# A minibinder for a Roadblock/LAMTOR2 domain-containing protein

The target was a Roadblock/LAMTOR2 domain-containing protein from Chloroflexota.

Target sequence: MVDLKQMLSRFLAIPGVRQAILVGRDGLMIEGMTRDGKEDMDAVGAVTTTSFSTAEALGQEIGRGSAVGLLLEYENGLVSVDPLGDFALMVTLSDNASNIGRVRHLVKASRNEILEALDIA

Starting binder sequence: MSDAEIAVKTAKVAVRLRKQDPDLESIKKAIEGVEEQIERFKDDPEALKKLKELLEELKKIYREAAAQ

Predicted structure:
Amino acid sequence: MVDLKQMLSRFLAIPGVRQAILVGRDGLMIEGMTRDGKEDMDAVGAVTTTSFSTAEALGQEIGRGSAVGLLLEYENGLVSVDPLGDFALMVTLSDNASNIGRVRHLVKASRNEILEALDIA
Amino acid sequence: MSDAEIAVKTAKVAVRLRKQDPDLESIKKAIEGVEEQIERFKDDPEALKKLKELLEELKKIYREAAAQ
């Protein structure tokens, strides 16, 4: 049986990644893991789904189409949001942007396994 | 997928995951999340019926896990 926590742990193994959250586009956290255990992953998941919906609306407004990802760079970190079909989002919180290539690669490499674990594929 | 279909699908996944890994805190958070969706979709009888059924499943999982 596919283990979502094991798959999320692969993201946390990337240096600098602090949280990996799989959230439904409705804002409900499906599964989450954090390196430090200090933050409310439910709240992070819910806020980032709203952010992704806003990014989607922006793309439609300016004629650029659907959002294929969202990267939010903050003073002290980066949030990456990657869609997984029309149902879910993969959210990562990182200390800096240096690991973004590895994060994006892992999302692509893990996509089918995650969708199968969600019983979507 | 409509917003209602997403909410039902997410709740179904939550039930399946908590059956596999019945951590009390995780089940409690799943219950709270589904309760929020029930309030959000209370004007959608089909979604509401499904969400209420899934909430009862989560509550059963919680009671069984708490009894251990």

All structures and binding outcomes described here were computed rather than measured.

## Helix 1 and the N-terminus

Round 1 tried K12L/K60E, for which predicted binding held about steady. Neither binder lysine had a consistent target contact. Leu12, on helix 1, reached target Ile120, while Glu60, on helix 3, found no partner. The added hydrophobic contact brought no evident benefit, and the starting design remained the parent sequence, the one on which further changes were made.

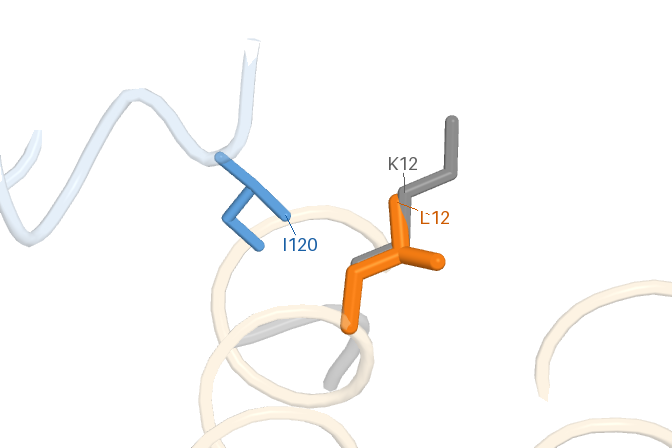
K12L beside target Ile120, with the old side chain in gray, the new one in orange and the target residue in blue. In every panel, a dashed line is a polar contact in that particular model; the text follows the consensus of the predictions, so the two can differ.

Round 2 introduced M1Y/R40W, and the result was a steep decline in predicted binding. Binder Met1 had rested against target Asp86, and Arg40, on helix 2, had grazed target Asp26. The variant could not be placed reliably on the target and was discarded. Bulky rings may have suited these acidic neighbours poorly, but either change could have been responsible.

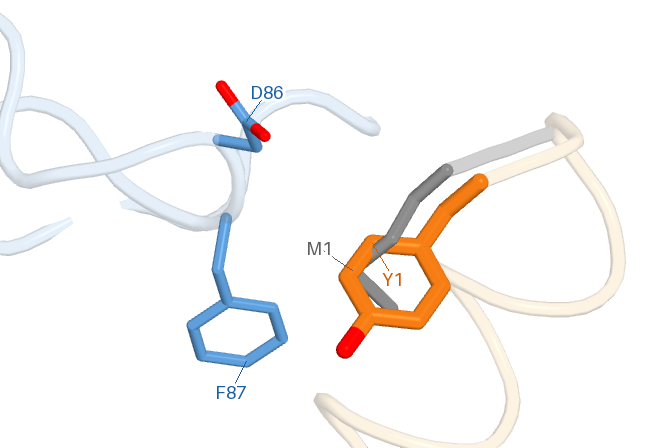
M1Y with target Asp86 and Phe87.

Swapping in M1R/T10L in round 3 left an about equally good predicted binder. Arg1 added a salt bridge to its contact with target Asp86. Binder Thr10 had hydrogen-bonded to target Asp26 and lain against Leu28, Ile30 and Phe87; Leu10, lacking a hydroxyl, simply pressed against target Gly24, Asp26 and Phe87. Binder Arg18 also lost its salt bridge to target Glu31. Gains and losses may have cancelled, and the parent sequence stayed.

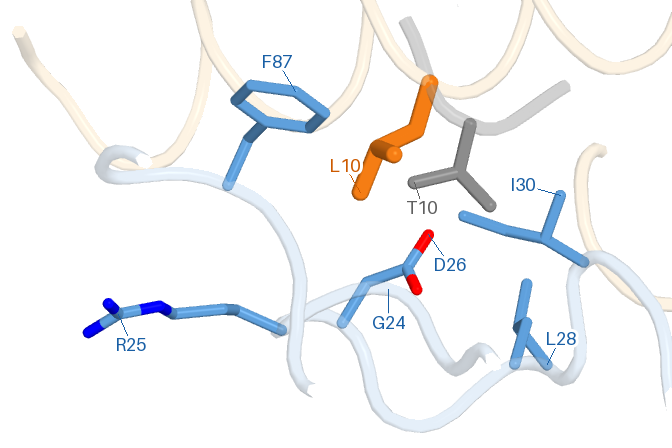
T10L among target Gly24, Asp26, Leu28, Ile30 and Phe87.

In round 4, I6E in the binder was expected to lower affinity sharply. Ile6 had nestled against Arg25 and Asp26 in a target loop, whereas the variant had no dependable binding position. Glutamate probably cost nonpolar packing while bringing a negative charge close to target Asp26. Ile6 was kept.

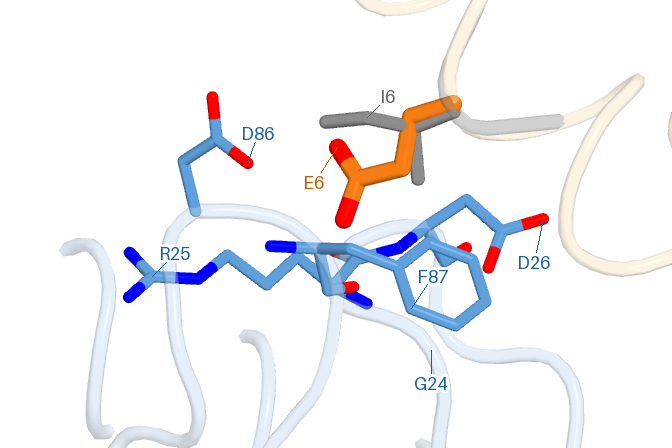
I6E laid onto the earlier design's pose, near target Arg25, Asp26, Asp86 and Phe87.

For R18M/Q20Y in round 5, predicted binding was far lower. Binder Arg18 had formed a salt bridge with Glu31 on a target strand, and binder Gln20 had touched target Met1. No convincing complex emerged, and the pair was dropped. Losing the charge pairing was a plausible cause, although the larger tyrosine could also have interfered.

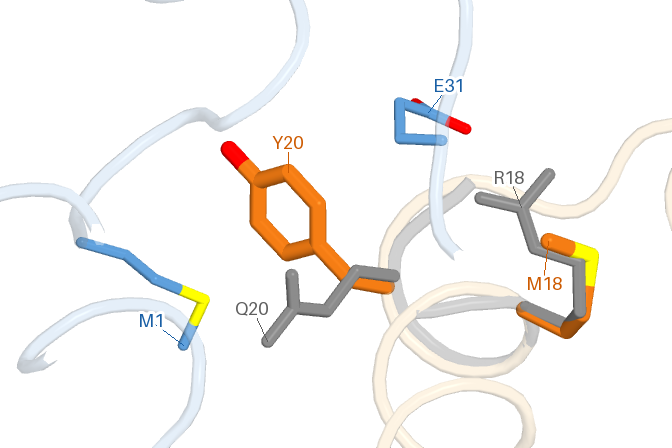
R18M/Q20Y laid onto the earlier design's pose, with target Met1 and Glu31.

## Helices 1 and 2 along the target's loops and strand

Introducing T10R/G33M in round 6 brought a decline in predicted binding. Binder Thr10 had sat among target Leu28, Ile30 and Phe87, with Gly33 of helix 2 just brushing that same leucine. The variant's placement was uncertain, and it was set aside. A long, charged arginine may have fitted this hydrophobic patch badly, or methionine may have lacked room.

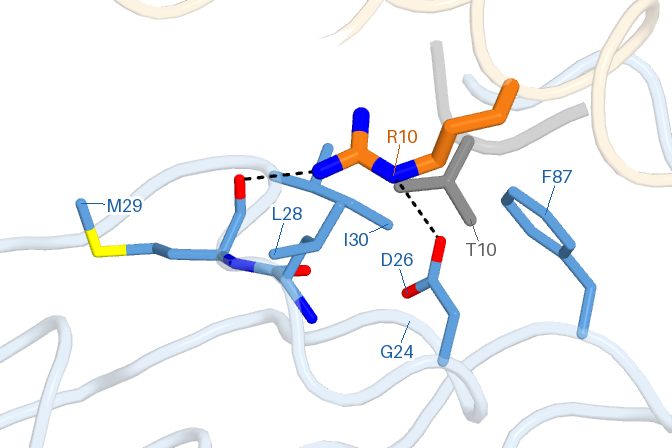
T10R among target Asp26, Leu28, Ile30 and Phe87.

Swapping in V13I in round 7 left predicted binding much as it was. Binder Val13 had leaned on Leu118 in a target helix, and isoleucine kept that contact while also reaching target Phe87. The site apparently accepted an extra carbon without rewarding it, so the parent sequence kept valine.

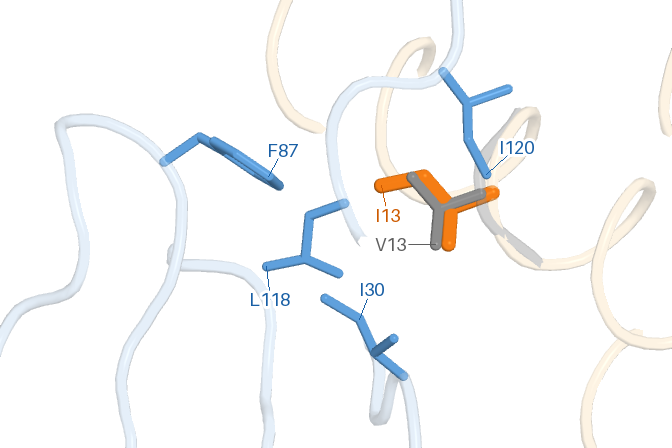
V13I with target Ile30, Phe87, Leu118 and Ile120.

In round 8, K12M/Q37T in the binder was expected to raise affinity. Position 12 had no lasting target contact before or after, and Thr37 only skimmed target Asp26, as Gln37 had, so their own contacts did not explain the gain. Elsewhere, binder Ile6 and Val13 picked up target Phe87, binder Thr10 met target Gly24, and binder Asp21 no longer lay close to the like charge of target Glu31. Helix 1 may have settled more snugly. Both changes entered the parent sequence, their separate contributions unknown.

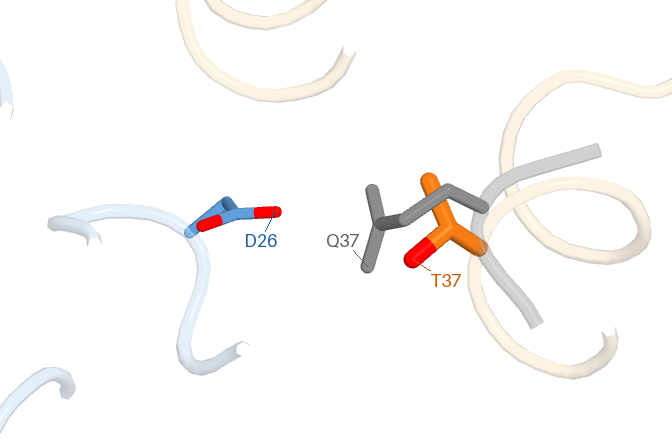
Q37T beside target Asp26.

For L17M/G33T in round 9, modelled binding was lower. Binder Leu17 had contacted target Leu4 and Ile30, but Met17 kept only Leu4. Binder Thr33 pressed more fully on target Leu28 than glycine had, and binder Val13 reached target Ile30, yet a salt bridge between binder Arg40 and target Asp26 disappeared. Added bulk at position 33 may have nudged helix 2, though the methionine could also have mattered. Neither change was kept.

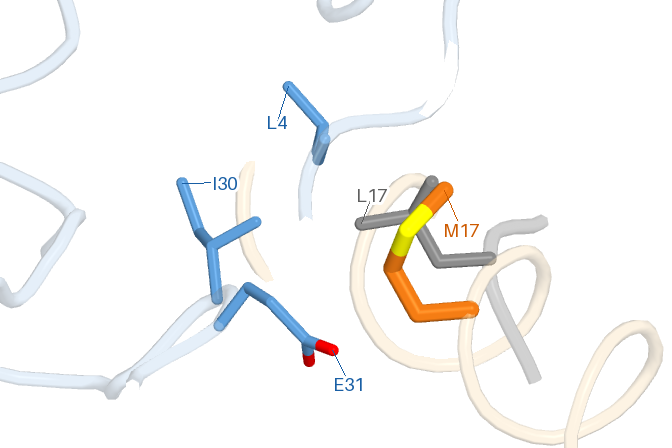
L17M with target Leu4, Ile30 and Glu31.

Round 10 introduced A7G/K29Q, and predicted binding declined. Gly7 retained little of Ala7's contact with target Asp26. Gln29 replaced the lysine's salt bridge to target Asp42 with a hydrogen bond and touched target Met29. Among other shifts, binder Arg18 lost a hydrogen bond to the backbone of target Ile30. Weaker charge attraction or glycine's tendency to loosen a helix could have explained the decline, and the parent sequence stood.

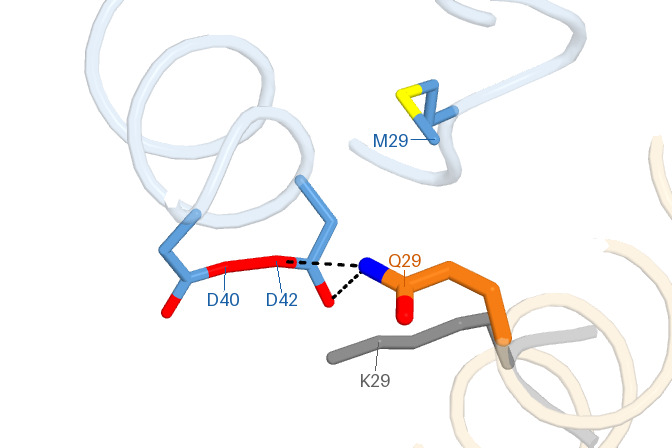
K29Q with target Met29, Asp40 and Asp42.

Swapping in T10F/R16L in round 11 left a much weaker predicted binder, which was not pursued. Binder Thr10 had fitted against target Gly24, Leu28 and Ile30, and binder Arg16 had hydrogen-bonded to the backbone of target Ala117. The variant gave no trustworthy arrangement to inspect. Phenylalanine may have overfilled the threonine's site, and a leucine side chain could not have supplied the arginine's hydrogen bond.

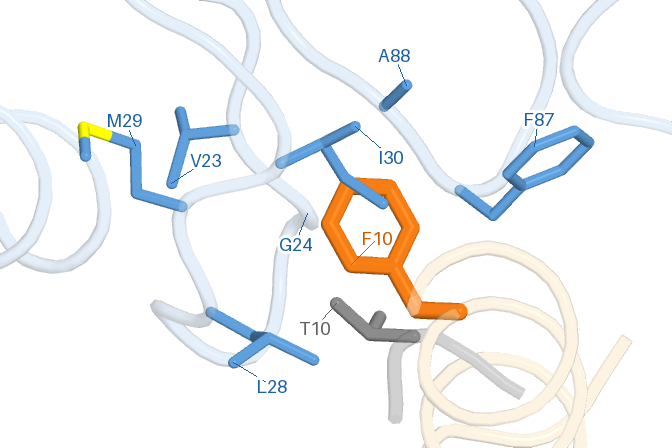
T10F among target Gly24, Leu28, Ile30 and Phe87.

In round 12, V13A/A30V in the binder was expected to improve affinity. Val13 had contacted target Phe87 and Leu118, whereas Ala13 lay against target Ile30. Binder position 30 had no regular target contact as either alanine or valine. The smaller residue at position 13 may have let helix 1 sit closer, or Val30 may have helped the binder's own packing. The pair joined the parent sequence.

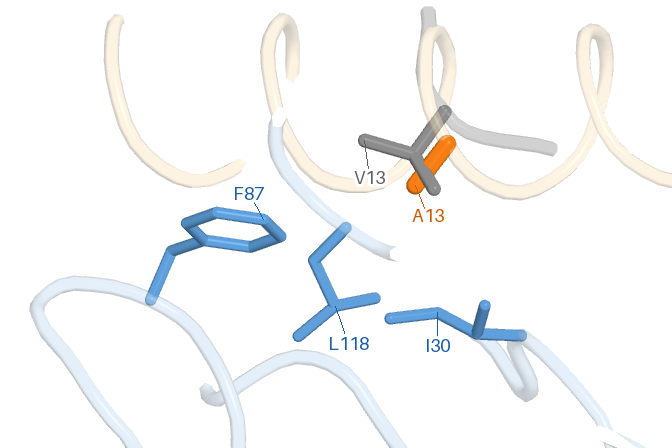
V13A with target Ile30, Phe87 and Leu118.

## Helix 1 and the loop that follows it

For D21G/G33A in round 13, computed binding was far lower. Asp21, in the binder's loop, had made a salt bridge with target Lys5, and binder Gly33 had lightly touched target Leu28. The variant found no well-defined position and was rejected. Glycine at position 21 removed a charge and may have slackened the loop, while even alanine might have crowded position 33.

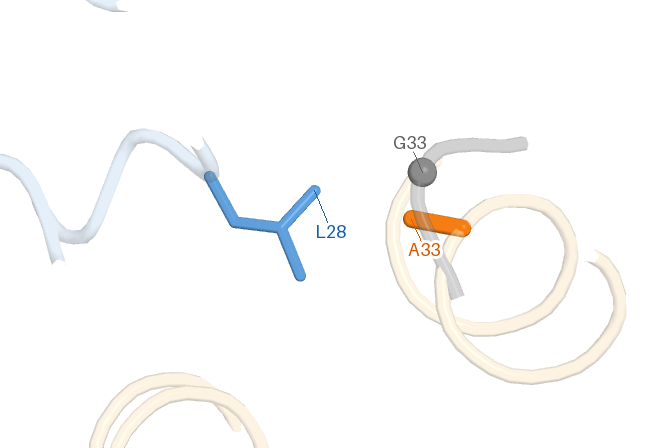
G33A beside target Leu28.

Introducing D21E alone in round 14 produced no real shift in predicted binding. The longer Glu21 lost the salt bridge to target Lys5 and approached the like charge of target Asp3. These contacts looked less favorable and did not explain the even result, which suggested that the bridge was dispensable. The parent sequence retained Asp21.

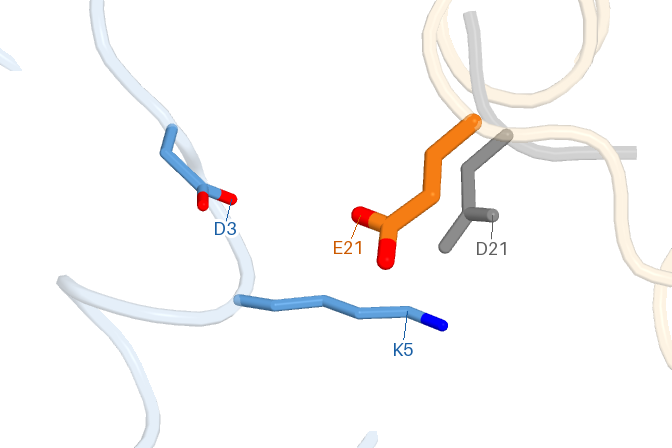
D21E with target Asp3 and Lys5.

Swapping in Q20V/D21E in round 15 left a far weaker predicted binder, with no reliable bound structure, and the pair was dropped. Since D21E alone had been tolerated, the loss pointed to Q20V or to the combination. Binder Gln20 had no persistent target contact in this parent sequence, so its contacts offered no explanation. Valine, which branches close to the backbone, may have disturbed the end of helix 1.

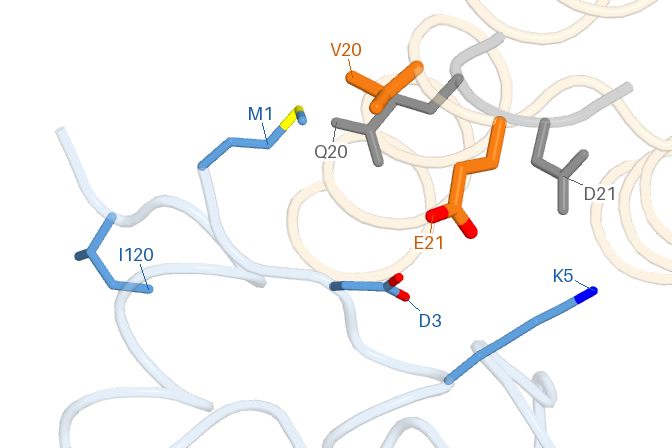
Q20V/D21E with target Met1, Asp3, Lys5 and Ile120.

In round 16, I6K/A14L in the binder was expected to lower affinity greatly. Ile6 had lain against target Arg25, Asp26 and Phe87, while Ala14 had just reached target Leu28, Met29 and Ile30. The complex could not be modelled with confidence, and neither change was kept. Together with I6E, this suggested that position 6 suited neither charge, although crowding by Leu14 could also have caused the loss.

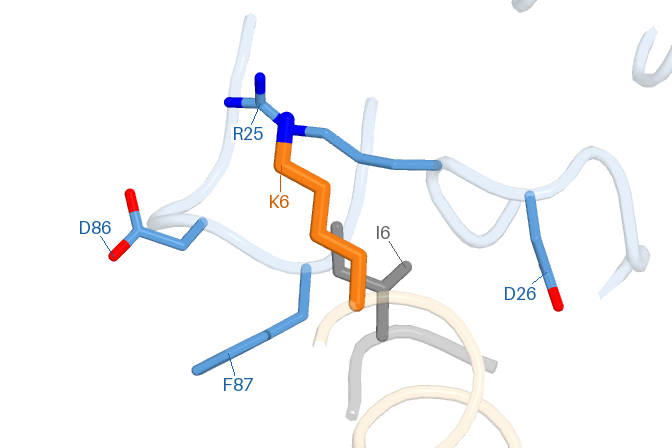
I6K with target Arg25, Asp26, Asp86 and Phe87.

For L17A in round 17, predicted binding was higher. Leu17 had rested on target Leu4 and Ile30, whereas Ala17 only grazed those residues and target Glu31. Binder Asp21 now packed against target Lys5 as well as pairing with its charge. Trimming the side chain may have let the neighbouring binder loop draw closer, and the change was carried forward.

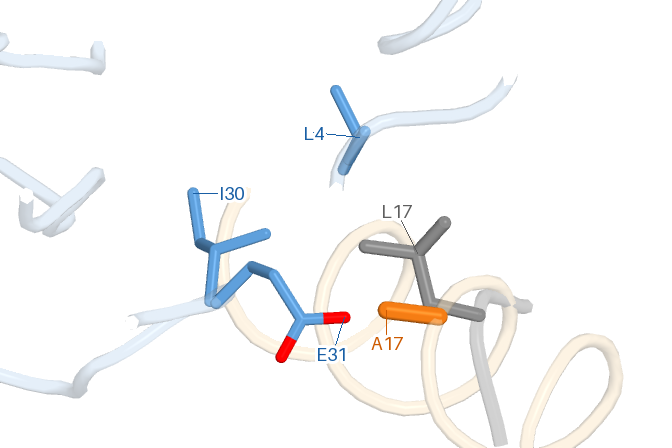
L17A with target Leu4, Ile30 and Glu31.

## The interface as a whole

The best design carried K12M/V13A/L17A/A30V/Q37T. It was predicted to bind far better than the starting design, and its interface was modelled with confidence.

Final binder sequence: MSDAEIAVKTAMAAVRARKQDPDLESIKKVIEGVEETIERFKDDPEALKKLKELLEELKKIYREAAAQ

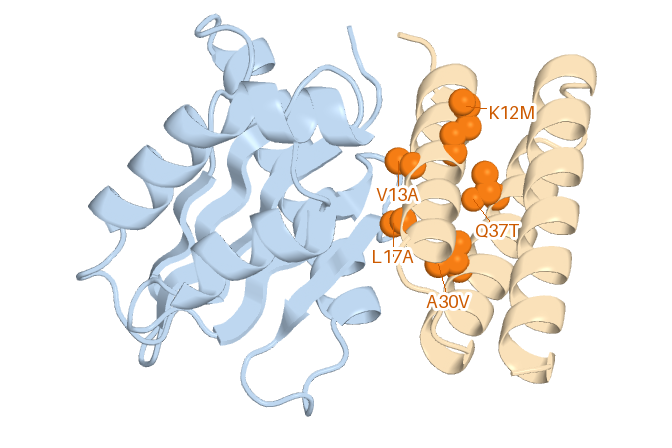
The whole final complex, with the target in pale blue, the binder in pale orange and the side chains that differ from the start as orange spheres.

The predictions favored a compact, largely nonpolar face on helix 1. Binder Ile6 covered target Arg25, Asp26 and Phe87, with binder Lys9 also on Phe87 and binder Met1 on target Asp86. The modestly sized Thr10 fitted among target Gly24, Asp26, Leu28 and Ile30, where leucine was also tolerated in one pair. Near target Ile30, small side chains were favored: alanine at binder position 17 on its own, and at position 13 together with Val30.

Around that face, the favored design kept complementary charges, pairing binder Arg18 with target Glu31, binder Lys29 with target Asp42 and, apparently less critically, binder Asp21 with target Lys5. Arg18 also hydrogen-bonded to the backbone of target Ile30.

The predictions argued most directly against glutamate at binder position 6. With less certainty, because the changes came in pairs, they also disfavored lysine there, arginine or phenylalanine at position 10, valine or tyrosine at position 20, replacing Gly33 with something larger, and removing the positive charge at position 18 or 29.